# Mutations in a minibinder against TonB

The target is the energy transducer TonB from Gammaproteobacteria.

Target sequence: MQELIVILDTSIKVTLGAMIAGLSGYWLSGMRIKHNRAQQRLDHQRDLLEGIAQQAEQVHHVFMKYFELINEYMNATKNRYDWPQSRRSELYLVLDELVHSFNELTAAESKLLLLNEKPLYKSLRKFRSKVIFFRRHFYIDKKDLNEQEAQDIKREVSKLREQFFDALSHRYAEV

Starting binder sequence: GEEEEKIKQKVLGYDLLYVMFDTAVDLLEEDEENAEAIKAAIEAISEFKSQDPLLEEAEKFGEGFAEFVENL

The predicted pose of the binder on its target:
């Protein structure tokens, strides 16, 4: 069924043209404003790297909030308490905050790729991917959450964050 | 409640869009002939993600992305 939808026939040339034009138009109006400013000032590359650092720190900050709420949930389950609805609601607010922080990080990832900063991008992707990995595997109402696995993943997230900031710091000194 | 379900749908949509983003980046490393079109796709995925789309909207966007990839 989905292959038939994807492979709908010779209108594909029109669809591809419209998709490229739509993607370009959607992006170019926002990006042209930012790019014009950045390209006019050579020192804006430091500002870009500083912004990326802030965005990565925001993701890490929100990840830690999520981790602590999951830890609360695991403790409640271990002690056979019903985790209160107010704390469940807080978790959903933190999840919404995480999505917002990732929106800004995606813009940073795109900028790194456009600037041909592939090593920085790859380091950031590893960090971001591990945060997403934790969120997908540690959530409320999942059975058999393992506290040691959560701690191991948190430690790995912290290590990947350090590796990214080491790479970013090195590049920042060169600019 | 309804607000929680909306947040769940944003999270799922975001997961799908990150798969598309990562796929496009991997393609960029492998397909130099179409690099400019792939870069435009990366940027469009990023812009679409910034609109906080729900899963259904991300799935519709994904149909267009799959078609784009198939015609590279």

All structures and outcomes here are computed, so the rankings reflect predictions and not measured affinities.

## Helix 1 and the target's arginines

Step 1. What does Asp26Glu, in the binder's helix 1, do?

Prediction: It ranks worse than the starting design. Asp26 forms a salt bridge with target Arg125, whereas Glu26 holds no lasting contact and the binder shifts. The charge is unchanged, so side-chain length probably matters here. Asp26 stays.

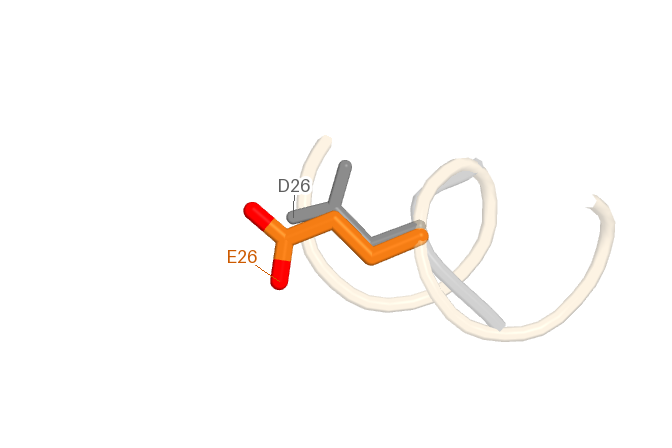
Asp26Glu, with the old side chain gray and the new one orange; target residues, blue in close-ups, are too distant to appear here. The close-ups each come from a single predicted structure, whose polar contacts are dashed; the discussion ignores those that don't recur across predictions.

Step 2. How does Val11Ser, earlier in the same helix, fare?

Prediction: Predicted binding is weaker. Val11 rests against target Arg135; serine hydrogen-bonds to that arginine and touches target Leu95. The new bond apparently does not repay the loss of valine's nonpolar bulk, and Val11 is retained.

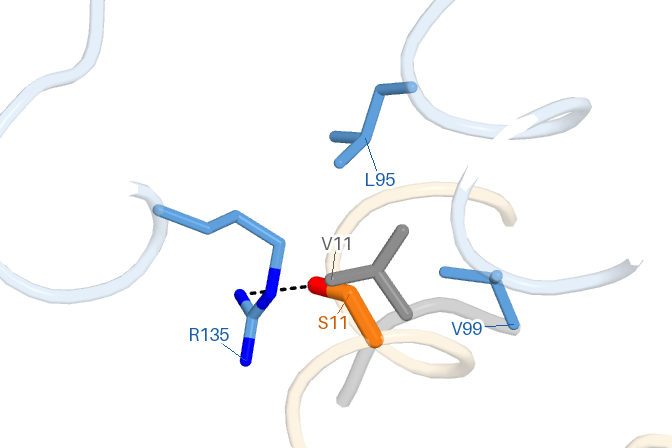
Val11Ser beside target Leu95, Val99 and Arg135.

## Helix 2, the loop and helix 3

Step 3. What follows from Glu43Val+Ser46Thr in the binder's helix 2?

Prediction: The pair ranks about the same as the start. Thr46 settles against target Ala107, which serine only grazes, while Val43 loses most of glutamate's contact with target Leu114. The pose also moves, and this step cannot separate the two effects. Neither mutation is carried forward.

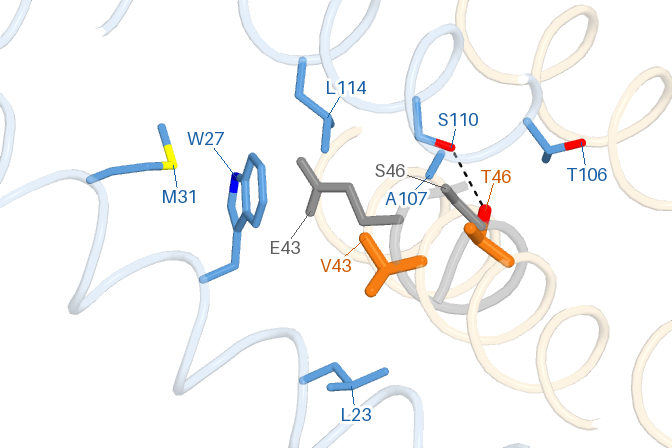
Glu43Val+Ser46Thr with target residues including Thr106, Ala107, Ser110 and Leu114.

Step 4. Does Gly64Ile, in helix 3, change the ranking?

Prediction: The predicted effect is neutral. Gly64 has no stable contact, and isoleucine reaches target Ile12 and Leu16. These nonpolar partners suit it chemically, but they lie outside the main site and the added packing brings no evident benefit. Glycine stays.

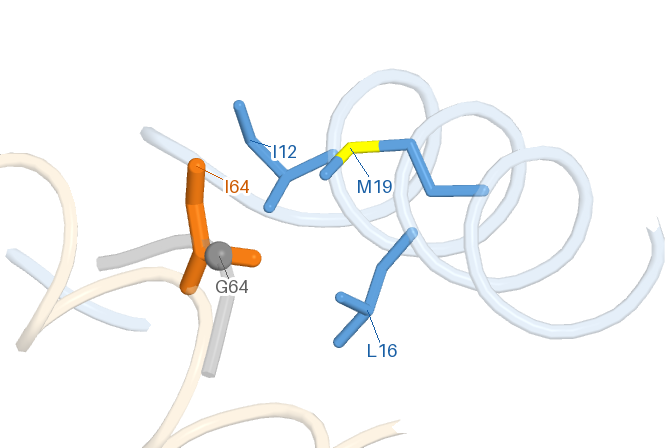
Gly64Ile near target Ile12, Leu16 and Met19.

Step 5. What happens when Lys49Glu reverses a charge in helix 2?

Prediction: Predicted binding is essentially unchanged. Both residues touch and hydrogen-bond to target Thr106, and Glu49 adds a backbone hydrogen bond with target Asn103. As the pose shifts, binder Glu29 gains a hydrogen bond to target Tyr121, but binder Tyr18 loses those to target Thr106 and Glu109. Gains and losses may cancel, and Lys49 remains.

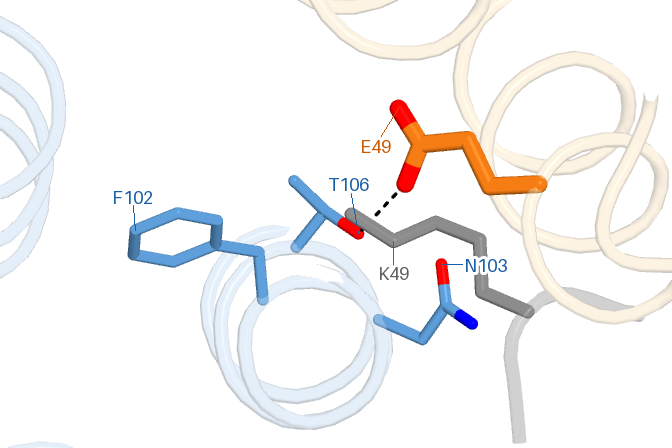
Lys49Glu with target Phe102, Asn103 and Thr106.

Step 6. How does Asp52Pro, in the loop after helix 2, compare?

Prediction: It ranks level with the start and is set aside. Aspartate's hydrogen bond to target Asn103 gives way to proline's packing against target Val99, His100 and Asn103. Exchanging a polar contact for a close-fitting ring seems to be an even trade.

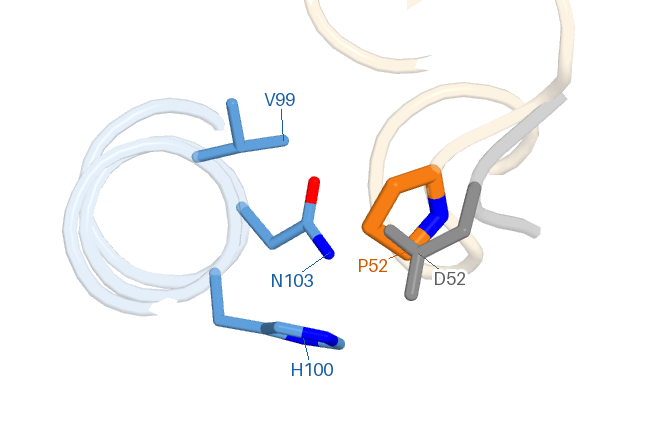
Asp52Pro beside target Val99, His100 and Asn103.

Step 7. What is the effect of Val11Tyr+Phe65Asp, in helices 1 and 3?

Prediction: The pair ranks far worse and is dropped. Beforehand, Val11 lies against target Arg135 and Phe65 has no steady partner on the target. Afterward, the binder cannot be placed reliably, so there are no new contacts to interpret. Tyrosine might crowd the interface, or aspartate might disturb the binder's own nonpolar packing, but neither can be singled out.

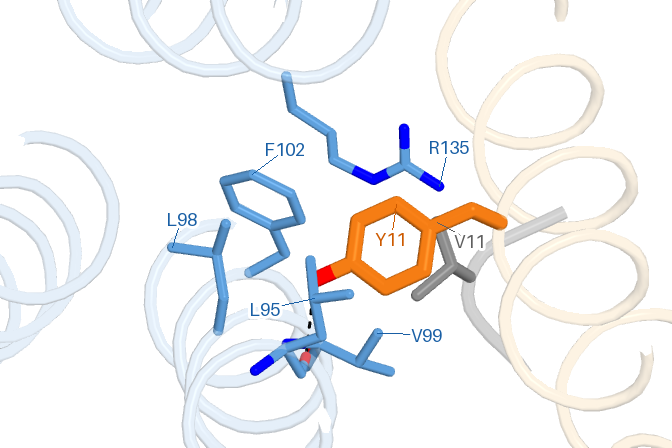
Val11Tyr with target Leu95, Leu98, Val99, Phe102 and Arg135.

Step 8. Does Asn71Leu, at the end of helix 3, make a difference?

Prediction: The ranking hardly moves. Asn71 makes no consistent contact, and leucine only brushes target Ile20, while binder Glu63 meets target Ile12 in the shifted pose. As with Gly64Ile, extra contact from helix 3 appears to count for little. The start remains the best design so far.

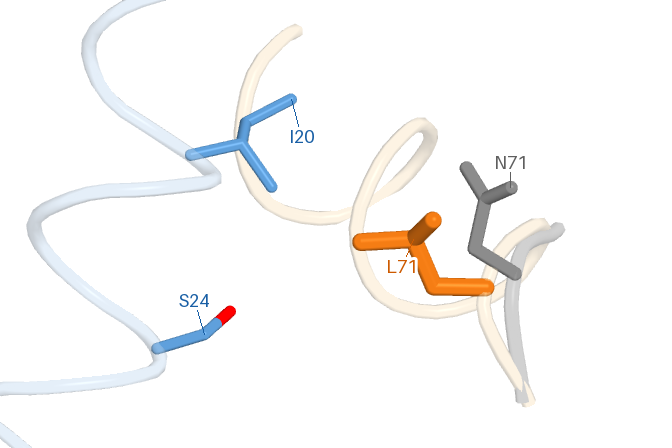
Asn71Leu near target Ile20 and Ser24.

## Around target Leu113, Leu114 and Arg125

Step 9. What does Val25Ala, in the binder's helix 1, do?

Prediction: It is predicted to improve binding. Alanine keeps valine's contacts with target Leu113 and Tyr121, and new packing appears around it: binder Tyr18 against target Thr106, binder Phe21 against target Ser110, and binder Leu28 against target Leu113. The smaller side chain probably lets the helix seat more closely, and alanine also favors helices more than valine does. This becomes the best design so far.

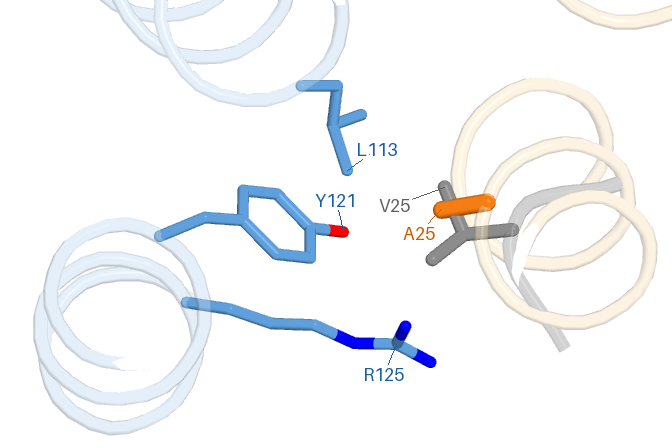
Val25Ala with target Leu113, Tyr121 and Arg125.

Step 10. With Ala25 in place, how does Lys39Arg in helix 2 fare?

Prediction: It ranks about the same as the best design so far. Lysine and arginine both lean on target Leu114, although the pose moves. Each has a long hydrocarbon stem, which may be all that this leucine needs. Lys39 stays.

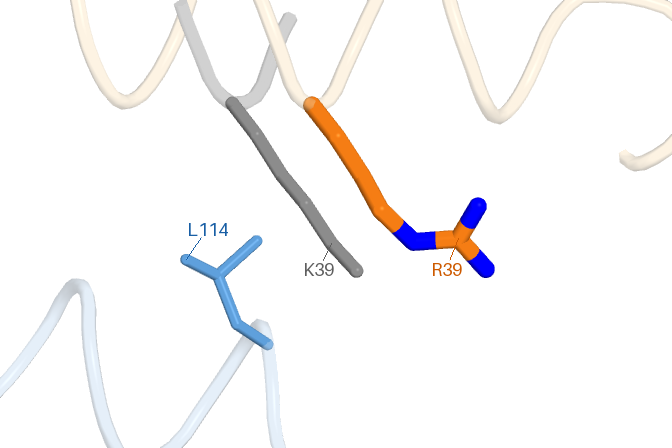
Lys39Arg beside target Leu114.

Step 11. What follows from Asp22Leu in helix 1?

Prediction: The predicted effect is negative. Asp22 forms salt bridges with target Arg125 and Arg128; leucine still touches Arg125 but cannot pair with a charge. The binder shifts, gaining some contacts elsewhere while its Tyr18 loses packing with target Phe102 and a hydrogen bond to target Thr106. The lost charge pairing is the likeliest cause, and Asp22 is kept.

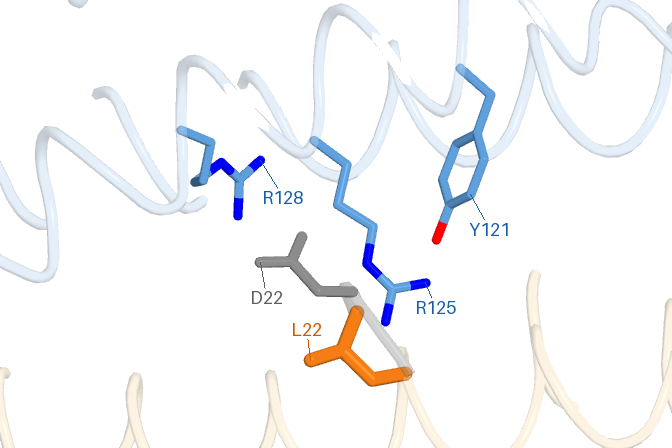
Asp22Leu with target Tyr121, Arg125 and Arg128.

## Along the target from Tyr92 to Arg128

Step 12. How does Lys8Tyr, early in the binder's helix 1, compare?

Prediction: Predicted binding is about as strong as before. Lys8 touches and hydrogen-bonds to target Tyr92, whereas Tyr8 finds no regular partner. Binder Val11 also loses target Leu95 and Val99, and binder Asp15 loses its salt bridge to target Arg136. The contacts do not explain why these losses are tolerated. The mutation is not kept.

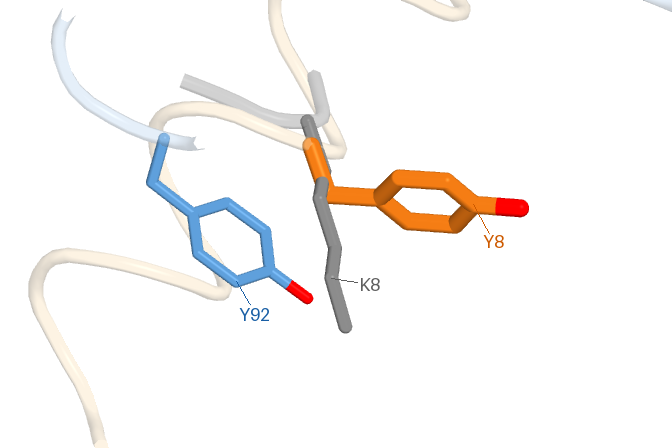
Lys8Tyr near target Tyr92.

Step 13. What is the effect of Ser46Thr+Asp52Ser, in helix 2 and the loop?

Prediction: The pair ranks better, and both mutations join Ala25 in the best design so far. Ser46 only skims target Thr106, Ala107 and Ser110, while threonine, with its extra methyl group, packs against them. Ser52 preserves aspartate's hydrogen bond to target Asn103 without the charge. A snugger fit at position 46 is a plausible contributor, but Ser46Thr was also part of the neutral pair in step 3, and neither mutation can take the credit alone.

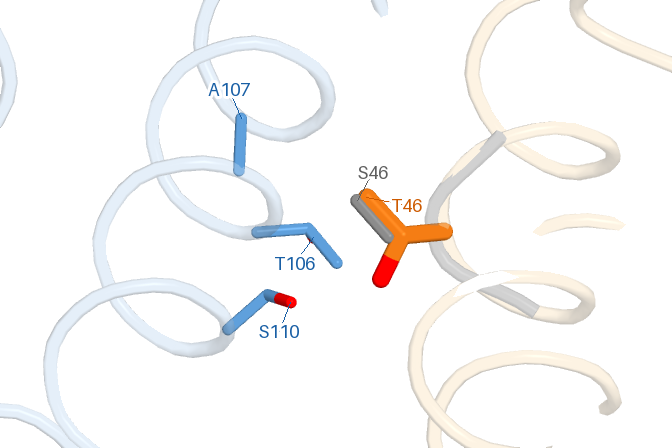
Ser46Thr with target Thr106, Ala107 and Ser110.

Step 14. Does Lys8Ser, in helix 1, alter the ranking?

Prediction: There is no appreciable change. Lysine lies along target Tyr92, which the short serine scarcely reaches. Together with Lys8Tyr, this suggests that position 8 contributes little to predicted binding. Lys8 stays.

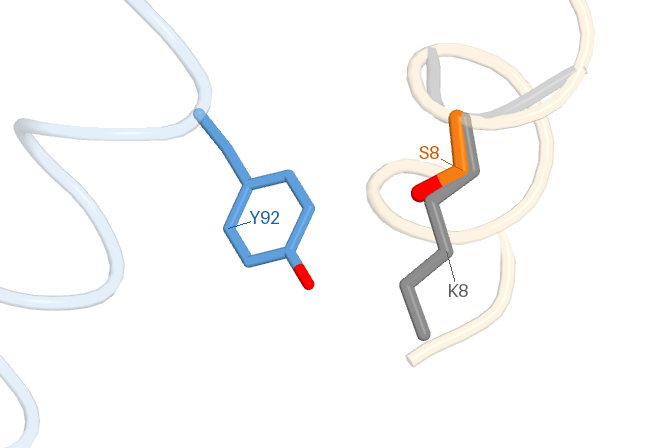
Lys8Ser near target Tyr92.

Step 15. What does Glu4Asp do at the beginning of helix 1?

Prediction: Its predicted effect is negligible. The shorter aspartate gives up glutamate's hydrogen bond to target Gln85 but stays against target Tyr92. A hydrogen bond at the rim, where water can replace it, may be worth little. Glu4 is retained.

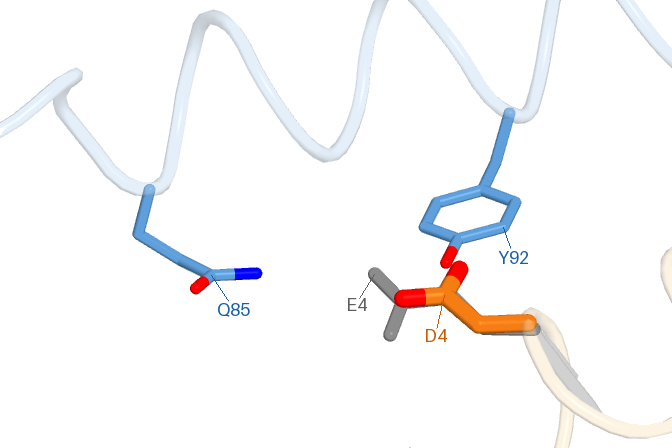
Glu4Asp with target Gln85 and Tyr92.

Step 16. How does Tyr14Ser, midway along helix 1, fare?

Prediction: Predicted binding is stronger, and Ser14 is carried forward. Tyr14 sits against target Phe102, whereas serine contacts target Val99. The binder repositions so that its Val11 regains target Val99 and its Tyr18 hydrogen-bonds to the target backbone at Phe102 and Thr106. As at position 25, removing bulk seems to let neighboring residues fit more closely.

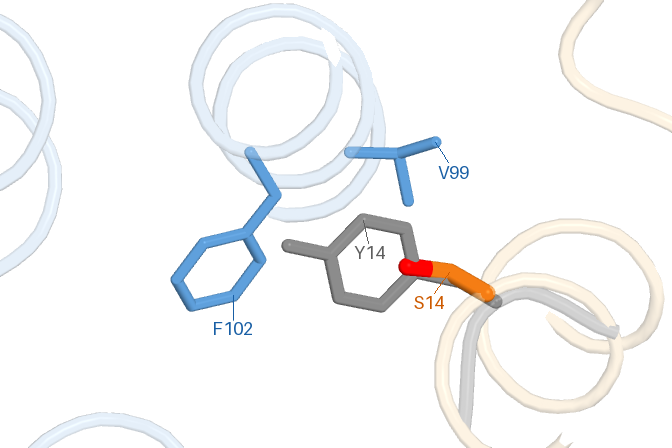
Tyr14Ser beside target Val99 and Phe102.

Step 17. What happens with Asp22Glu in helix 1?

Prediction: It ranks alongside the best design so far, and Asp22 stays. Glutamate preserves the salt bridges to target Arg125 and Arg128 and adds packing against Arg128. Set beside Asp22Leu, this suggests that position 22 needs a negative charge but, unlike position 26, accepts either length.

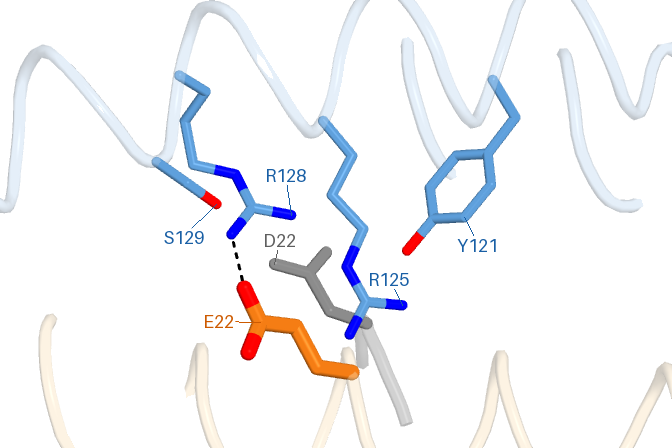
Asp22Glu with target Tyr121, Arg125, Arg128 and Ser129.

Step 18. What does Glu43Val, in helix 2, do on its own?

Prediction: It leaves predicted binding much the same and is not kept. Glu43 rests on target Leu114, while valine makes only glancing contact with target Ser110 and Leu114. In agreement with step 3, close packing at this position appears dispensable.

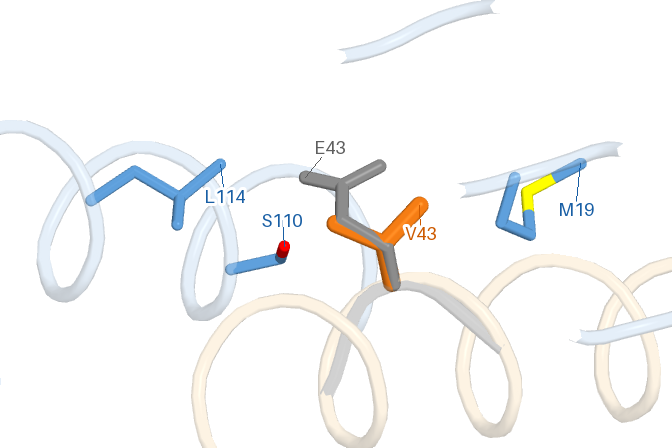
Glu43Val near target Met19, Ser110 and Leu114.

## The whole interface

The best design overall carries Tyr14Ser+Val25Ala+Ser46Thr+Asp52Ser. It ranks far better than the start, and its interface is predicted with confidence.

Final binder sequence: GEEEEKIKQKVLGSDLLYVMFDTAADLLEEDEENAEAIKAAIEAITEFKSQSPLLEEAEKFGEGFAEFVENL

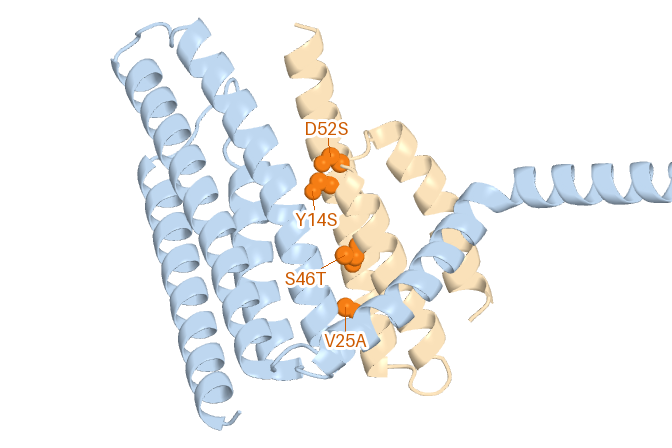
The final complex, with the target pale blue, the binder pale orange and the side chains that differ from the start as orange spheres.

The predictions favor a binder whose helix 1 lies close along the target. At its center, binder Tyr18 packs among target Phe102, Arg128 and Ile132 and hydrogen-bonds to target Thr106 and Glu109, while binder Phe21 covers target Thr106, Glu109, Ser110 and Leu113. Neither aromatic residue is mutated here, so their importance is inferred from contacts. Around them, the favored binder residues are compact: valine at 11, serine at 14 and alanine at 25. Threonine at 46 and serine at 52 are favored as a pair.

Acidic side chains suit the target's basic stretch, with aspartate or glutamate at binder position 22 facing target Arg125 and Arg128, and aspartate at 26 facing Arg125. Further modelled salt bridges, untested by mutation, join binder Asp15 to target Arg135 and Arg136, binder Glu29 to target Lys122, and binder Lys10 to target Asp96.

The mutations tried at binder positions 4, 8, 39, 43, 49, 64 and 71 make little difference. The predictions argue against leucine at 22, glutamate at 26, serine at 11, the bulkier Tyr14 and Val25, and especially the combination Val11Tyr+Phe65Asp.